Interviewer: The target is a nuclear transport factor 2 family protein from Sphingomonadaceae.

Target sequence: MSIEDNKRMALELLQASAVHDGEKFDALLHPEATYWVIGKPHLFSYGGEQTREQIVAYMSSPSIFPGGVESTIGDITAEDDRVAVEVETKGTLPDGRVYTNVYHYLMKFRDGKIIRVKEYLDTQSAAEFFSK

Starting nanobody: QVQLQESGGGLVQAGGSLRLSCAASGSVRILILTGWYRQAPGKQRELLASILDDGYSYYADSVKDRFTISRDNAKNTVYLQINSLKPEDTAVYYCNSLVESRSGQLKFYWGQGTQVTVSS

Modelled complex:
Amino acid sequence: MSIEDNKRMALELLQASAVHDGEKFDALLHPEATYWVIGKPHLFSYGGEQTREQIVAYMSSPSIFPGGVESTIGDITAEDDRVAVEVETKGTLPDGRVYTNVYHYLMKFRDGKIIRVKEYLDTQSAAEFFSK
Amino acid sequence: QVQLQESGGGLVQAGGSLRLSCAASGSVRILILTGWYRQAPGKQRELLASILDDGYSYYADSVKDRFTISRDNAKNTVYLQINSLKPEDTAVYYCNSLVESRSGQLKFYWGQGTQVTVSS
Repeated sequence: MSIEDNKRMALELLQASAVHDGEKFDALLHPEATYWVIGKPHLFSYGGEQTREQIVAYMSSPSIFPGGVESTIGDITAEDDRVAVEVETKGTLPDGRVYTNVYHYLMKFRDGKIIRVKEYLDTQSAAEFFSK
Repeated sequence: QVQLQESGGGLVQAGGSLRLSCAASGSVRILILTGWYRQAPGKQRELLASILDDGYSYYADSVKDRFTISRDNAKNTVYLQINSLKPEDTAVYYCNSLVESRSGQLKFYWGQGTQVTVSS
């Protein structure tokens, strides 16, 4: 796949993630894909390595943000088999509380699919909002 | 400011067809990635189909044989042809698009939705 194809697929994954479209999310992933989120699990319950099955199940379940989160795409950098994307997000709970964060995603591609995702975010802000 | 507006919904009998449109207005250079979604009462939104600015398309398995997505870049519009409609297709249909503005900003926008009602 070309670098432009990889950038396109990265954006498709981010949209599927934002709205919890598990079917599309699953379709973009390589069969052996892994997903990692920065953070120590005892401090931030979503942090750490996840299996393909775990992340697909999460994306297939209802989002706590009705209709998903709003996403603004920042810089996109691509080289070889990798794409990095900066993203700002905003989600509003039914009770009116608002979550915002900034993310950096590093994605690796193999065989026309996404084989690895590394998700970086402000873990302190997320841990405080989700209170675990 | 960019806006997306869906149109083409309405009441239709089972077996019928509709063509939905998602038109972008405002400071729009191009629609990079546009998806059509639907939401029935009490359910989560589900993706039906998506299309990139180069025409590459994706379809959910549930609608692959009945729905067709297409685009007209000159009009900043994406279409969803929905055929062989069933009562279970009754929902509000939404588009979401990654829009590049004339200033170069990339942002996902939602339309306001268009109701599709399929009678038995």

Designer: All structures and binding effects here are computed rather than measured.

Interviewer: Numbering sequentially along each chain, what does L33T in the binder's CDR1 do?

Designer: Predicted binding is reduced. Threonine is smaller and more polar than leucine, but neither version has a reliable placement on the target, so contacts cannot explain the result.

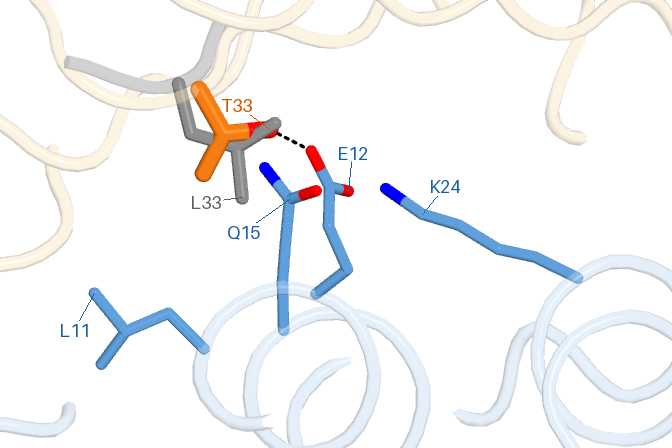
L33T, with the old side chain in gray, the new one in orange, and target residues L11, E12, Q15 and K24 in blue. Each close-up shows one of several predicted models, with close polar atoms joined by dashes; the description keeps to bonds found in a majority of the models.

Interviewer: What about F108Y in CDR3?

Designer: This mutant is expected to be a weaker binder than the start. The ring gains a hydroxyl, but with both poses uncertain, I cannot say what it meets.

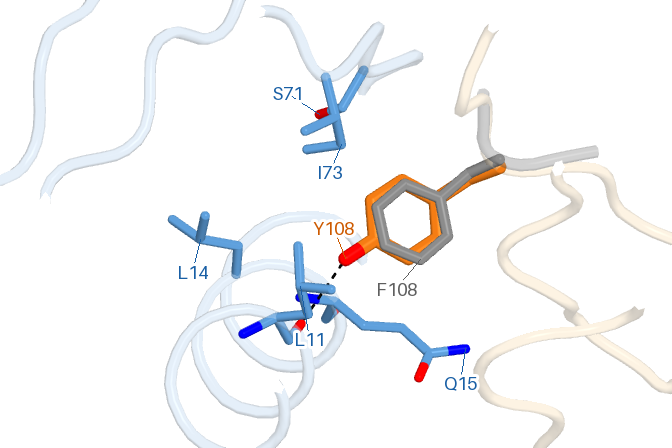
F108Y with target residues L11, L14, Q15, S71 and I73.

Interviewer: And L98F, also in CDR3?

Designer: Predicted binding is weaker. The side chain stays hydrophobic and grows bulkier, though there is no trustworthy pose in which to judge its fit.

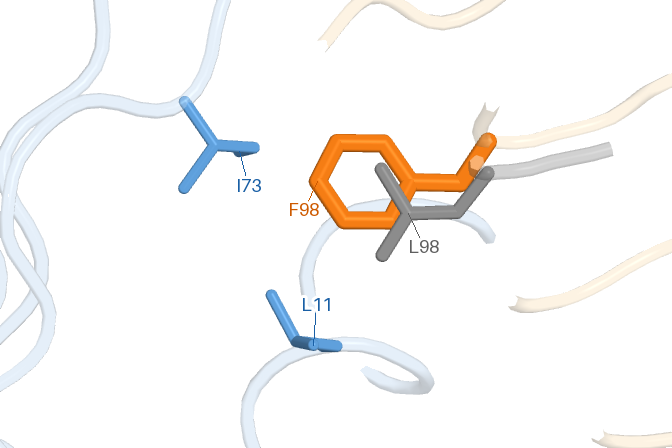
L98F with target residues L11 and I73.

Interviewer: How does L98D fare?

Designer: It also reduces predicted binding. A negative charge replaces a hydrophobic group, and the binding mode remains unresolved.

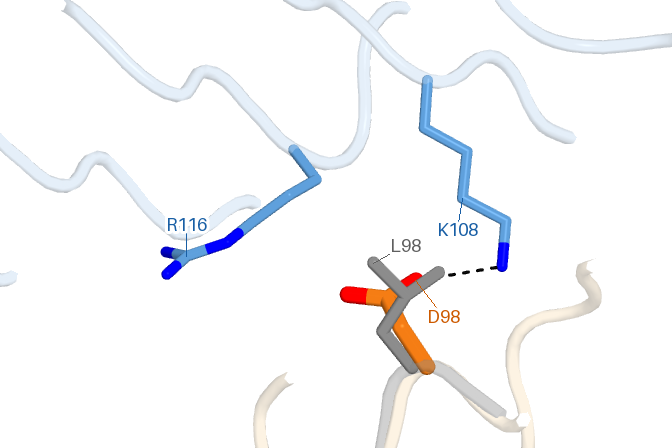
L98D, with the old binder overlaid on the new pose, and target residues K108 and R116.

Interviewer: What happens with F108Q?

Designer: Predicted binding is weaker again. An aromatic ring gives way to a polar amide, with no dependable contacts to interpret. The starting design remains the current lead.

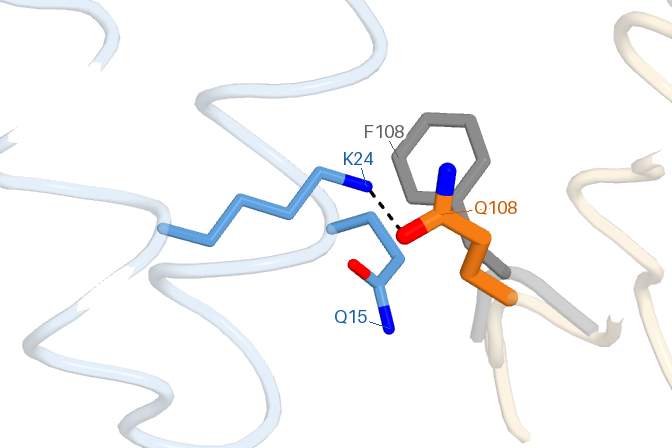
F108Q, with the old binder overlaid on the new pose, and target residues Q15 and K24.

Interviewer: What does Y58K in CDR2 do?

Designer: Predicted binding is improved, and this mutant becomes the current lead. The previously uncertain binder now adopts a defined pose, with K58 forming a salt bridge to target E12. Tyrosine offers no positive charge to that helix glutamate, so the new pairing plausibly helps fix the orientation.

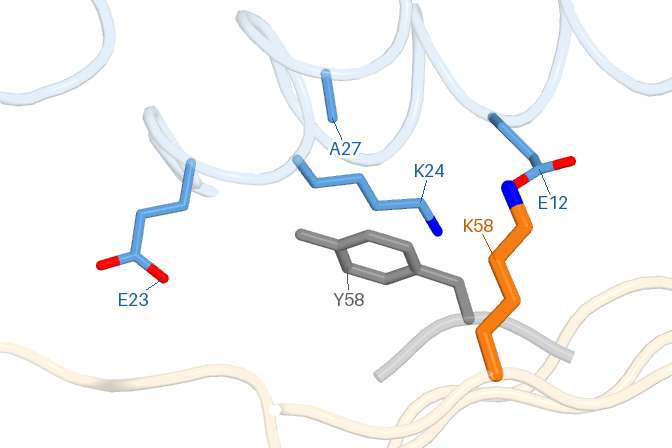
Y58K with target residues E12, E23, K24 and A27.

Interviewer: With K58 in place, what about L98I?

Designer: Predicted binding is reduced, so leucine stays. Binder L98 rests against target L11, whereas the isoleucine mutant can no longer be placed with confidence. Isoleucine branches closer to the backbone, which suggests that shape matters here as well as hydrophobicity.

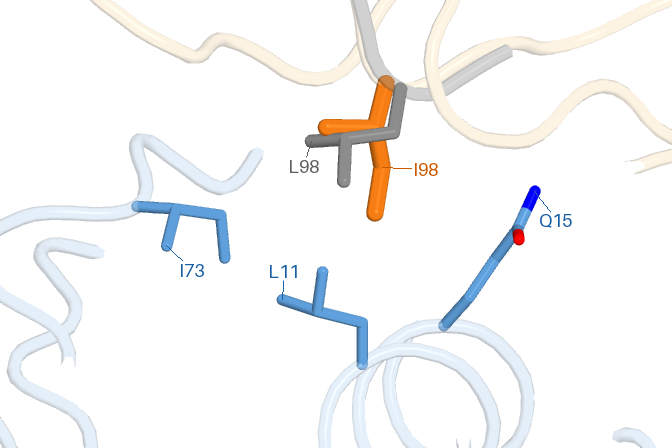
L98I with target residues L11, Q15 and I73.

Interviewer: And L106R in CDR3?

Designer: It is expected to be a stronger binder, and R106 joins K58 in the current lead. Like leucine, arginine lies against target I73 and pairs with it through a backbone hydrogen bond. It also donates a hydrogen bond to the backbone of target G74, which a leucine side chain cannot do.

That may explain the gain, but the pose shifts too. Binder Y37 and S50 gain hydrogen bonds to target K24 and E12, respectively, and binder L52 meets target E4. Meanwhile, binder L33 leaves target E12 and Q15, and binder N96 loses a hydrogen bond to Q15.

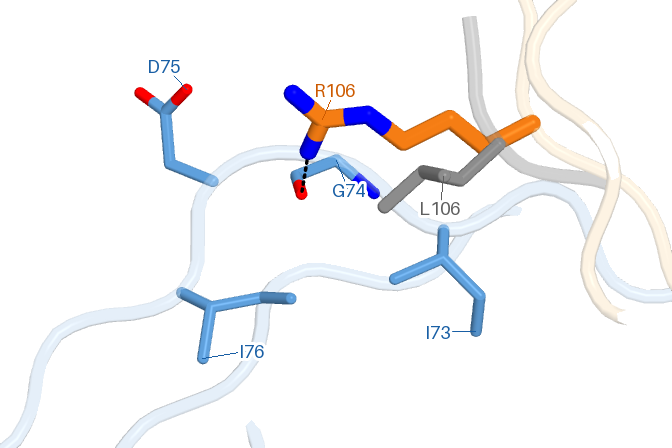
L106R with target residues I73, G74, D75 and I76.

Interviewer: How does L52F in CDR2 fare?

Designer: Predicted binding is much stronger, and the mutation is carried forward. Leucine touches target E4 and R8, while phenylalanine covers R8, L11 and E12. Its flat ring probably suits the surface formed by that target leucine and the carbon stems of its charged neighbours.

Elsewhere, binder L33 regains target E12 and Q15, binder Y37 settles against target V19, and binder D54 is no longer near the like charge of target E4. The recently gained hydrogen bonds from Y37 and S50 disappear.

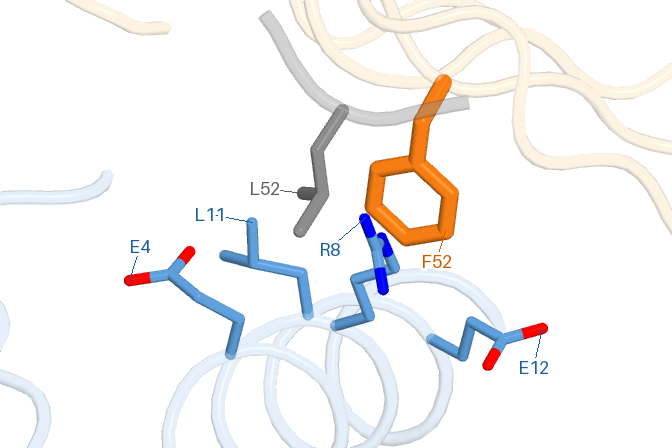
L52F with target residues E4, R8, L11 and E12.

Interviewer: What happens with N96S in CDR3?

Designer: Predicted binding is greatly reduced. In the current lead, N96 hydrogen-bonds to target Q15 through both backbone and side chain, and serine keeps only the side-chain interaction. Packing is also lost between binder Y37 and target V19, and between binder F108 and target L14. The shorter residue may change how the binder sits on the helix, and N96 stays.

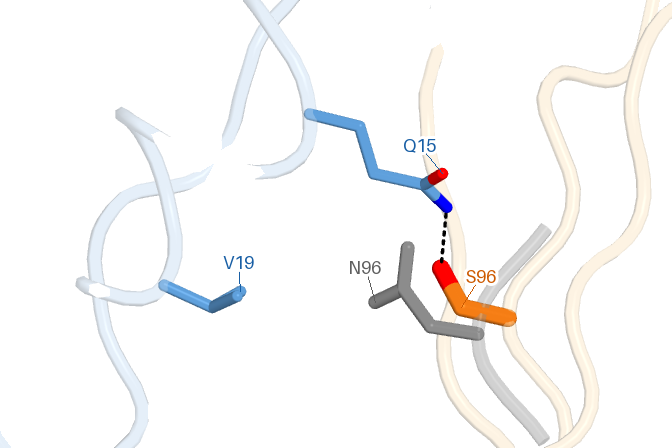
N96S with target residues Q15 and V19.

Interviewer: And F52Q?

Designer: That mutant is expected to be a far weaker binder. Glutamine still touches target R8 and adds hydrogen bonds to its backbone and to target E12, but gives up the ring's packing against L11 and E12. Polar bonds apparently cannot replace that nonpolar coverage.

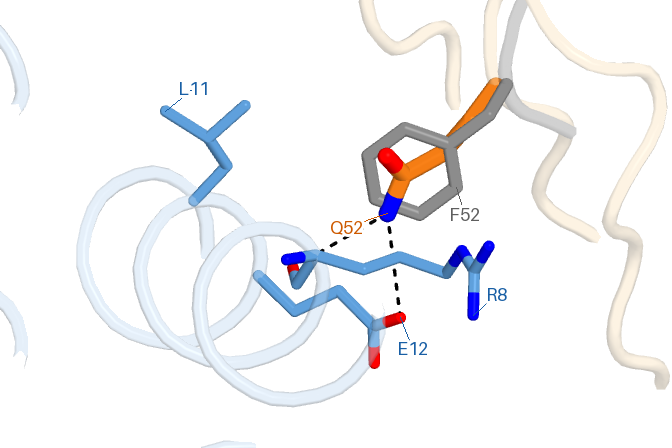
F52Q with target residues R8, L11 and E12.

Interviewer: What does F108Y do in the current lead?

Designer: It sharply weakens predicted binding. Binder F108 nestles among target L14, Q15, S71 and I73, between helix and strand. Tyrosine keeps the backbone pairing with S71 and adds a hydrogen bond to the backbone of target L11, but loses contact with L14. I infer that this largely nonpolar site accommodates a hydroxyl poorly.

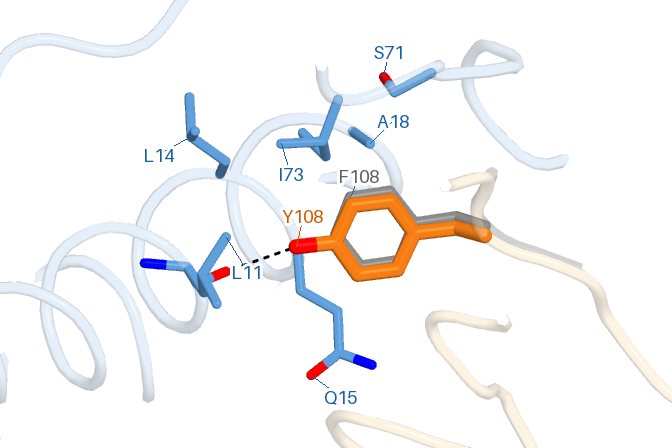
F108Y with target residues L11, L14, Q15, A18, S71 and I73.

Interviewer: What about its CDR3 neighbour, K107Q?

Designer: Predicted binding is essentially unchanged. Lysine lies against target E70 and forms a salt bridge with it, whereas glutamine only grazes E70, S71 and T72. Binder F108 gains contact with target A18, which may compensate, or the salt bridge may simply contribute little. The current lead keeps K107.

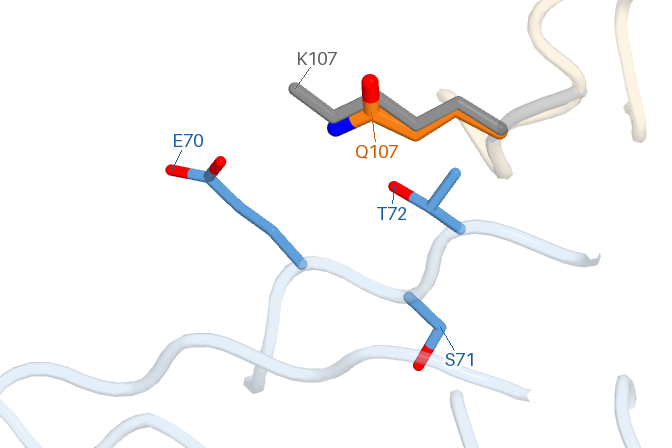
K107Q with target residues E70, S71 and T72.

Interviewer: And Y56F in CDR2?

Designer: It leaves predicted binding about the same. Either ring leans on target R8, so the hydroxyl seems dispensable. Y56 is retained.

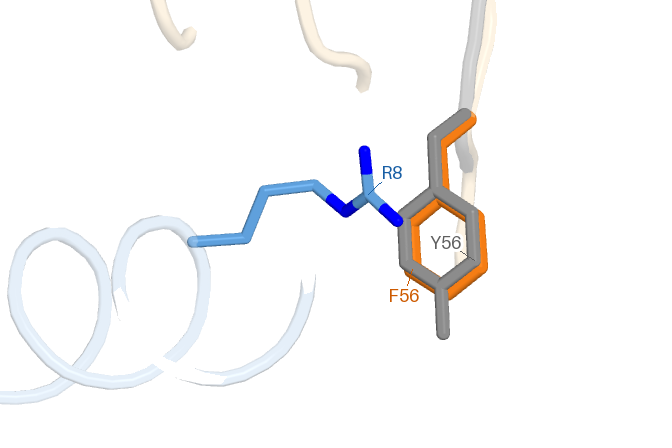
Y56F with target residue R8.

Interviewer: How does F52W fare?

Designer: Predicted binding is much weaker. Tryptophan covers target R8, L11 and E12 as phenylalanine does, and adds a hydrogen bond to E12. However, binder L33 loses its packing with target L11, binder K58 its packing with E12, and binder N96 its backbone hydrogen bond to target Q15. The larger ring probably disturbs the surrounding fit.

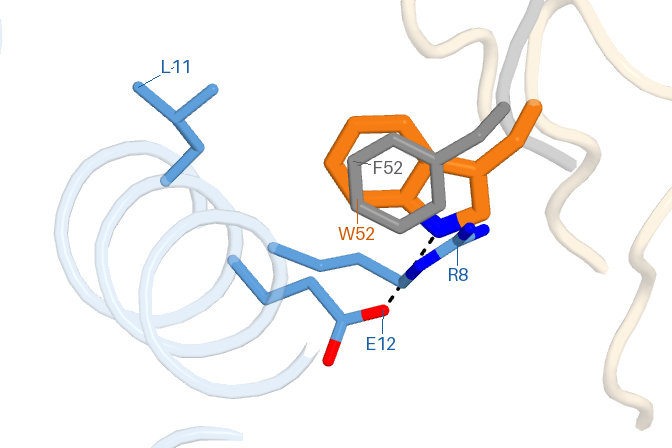
F52W with target residues R8, L11 and E12.

Interviewer: Which design comes out best overall?

Designer: The one carrying Y58K, L106R and L52F. Its predicted binding is far stronger than that of the start, and its interface is confidently modelled.

Final sequence: QVQLQESGGGLVQAGGSLRLSCAASGSVRILILTGWYRQAPGKQRELLASIFDDGYSKYADSVKDRFTISRDNAKNTVYLQINSLKPEDTAVYYCNSLVESRSGQRKFYWGQGTQVTVSS

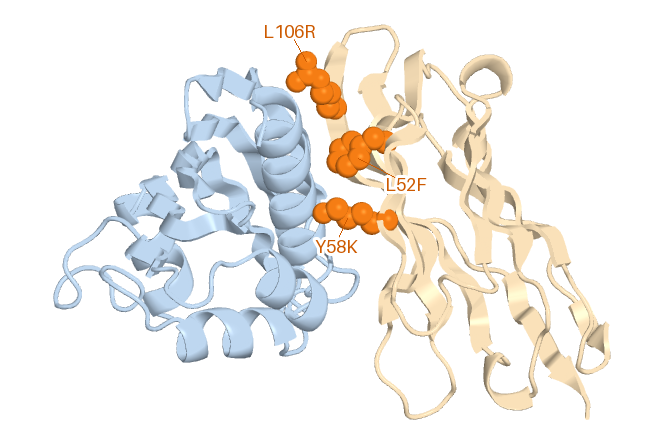
The final complex, with the target in pale blue, the binder in pale orange, and the side chains from L52F, Y58K and L106R as orange spheres.

Interviewer: What does this target want from a binder?

Designer: The predictions favor closely fitted hydrophobic side chains along the target helix from R8 to V19 and the adjacent strand. On the binder, that means phenylalanine at 52 and 108 and leucine at 98, with L33, Y37 and W110 adding coverage.

Around them, they favor lysine at 58 for target E12, asparagine at 96 for target Q15, and arginine at 106 for the backbone of target G74. The backbones of binder 106 and 108 pair with the target strand at I73 and S71, and binder D54 forms a salt bridge with target R8. The charge at binder 107 and the hydroxyl at 56 appear optional.

They disfavor glutamine or tryptophan at 52, tyrosine at 108, serine at 96 and isoleucine at 98. In these models, an extra hydrogen bond is a poor trade when it costs packing against target L11 or L14.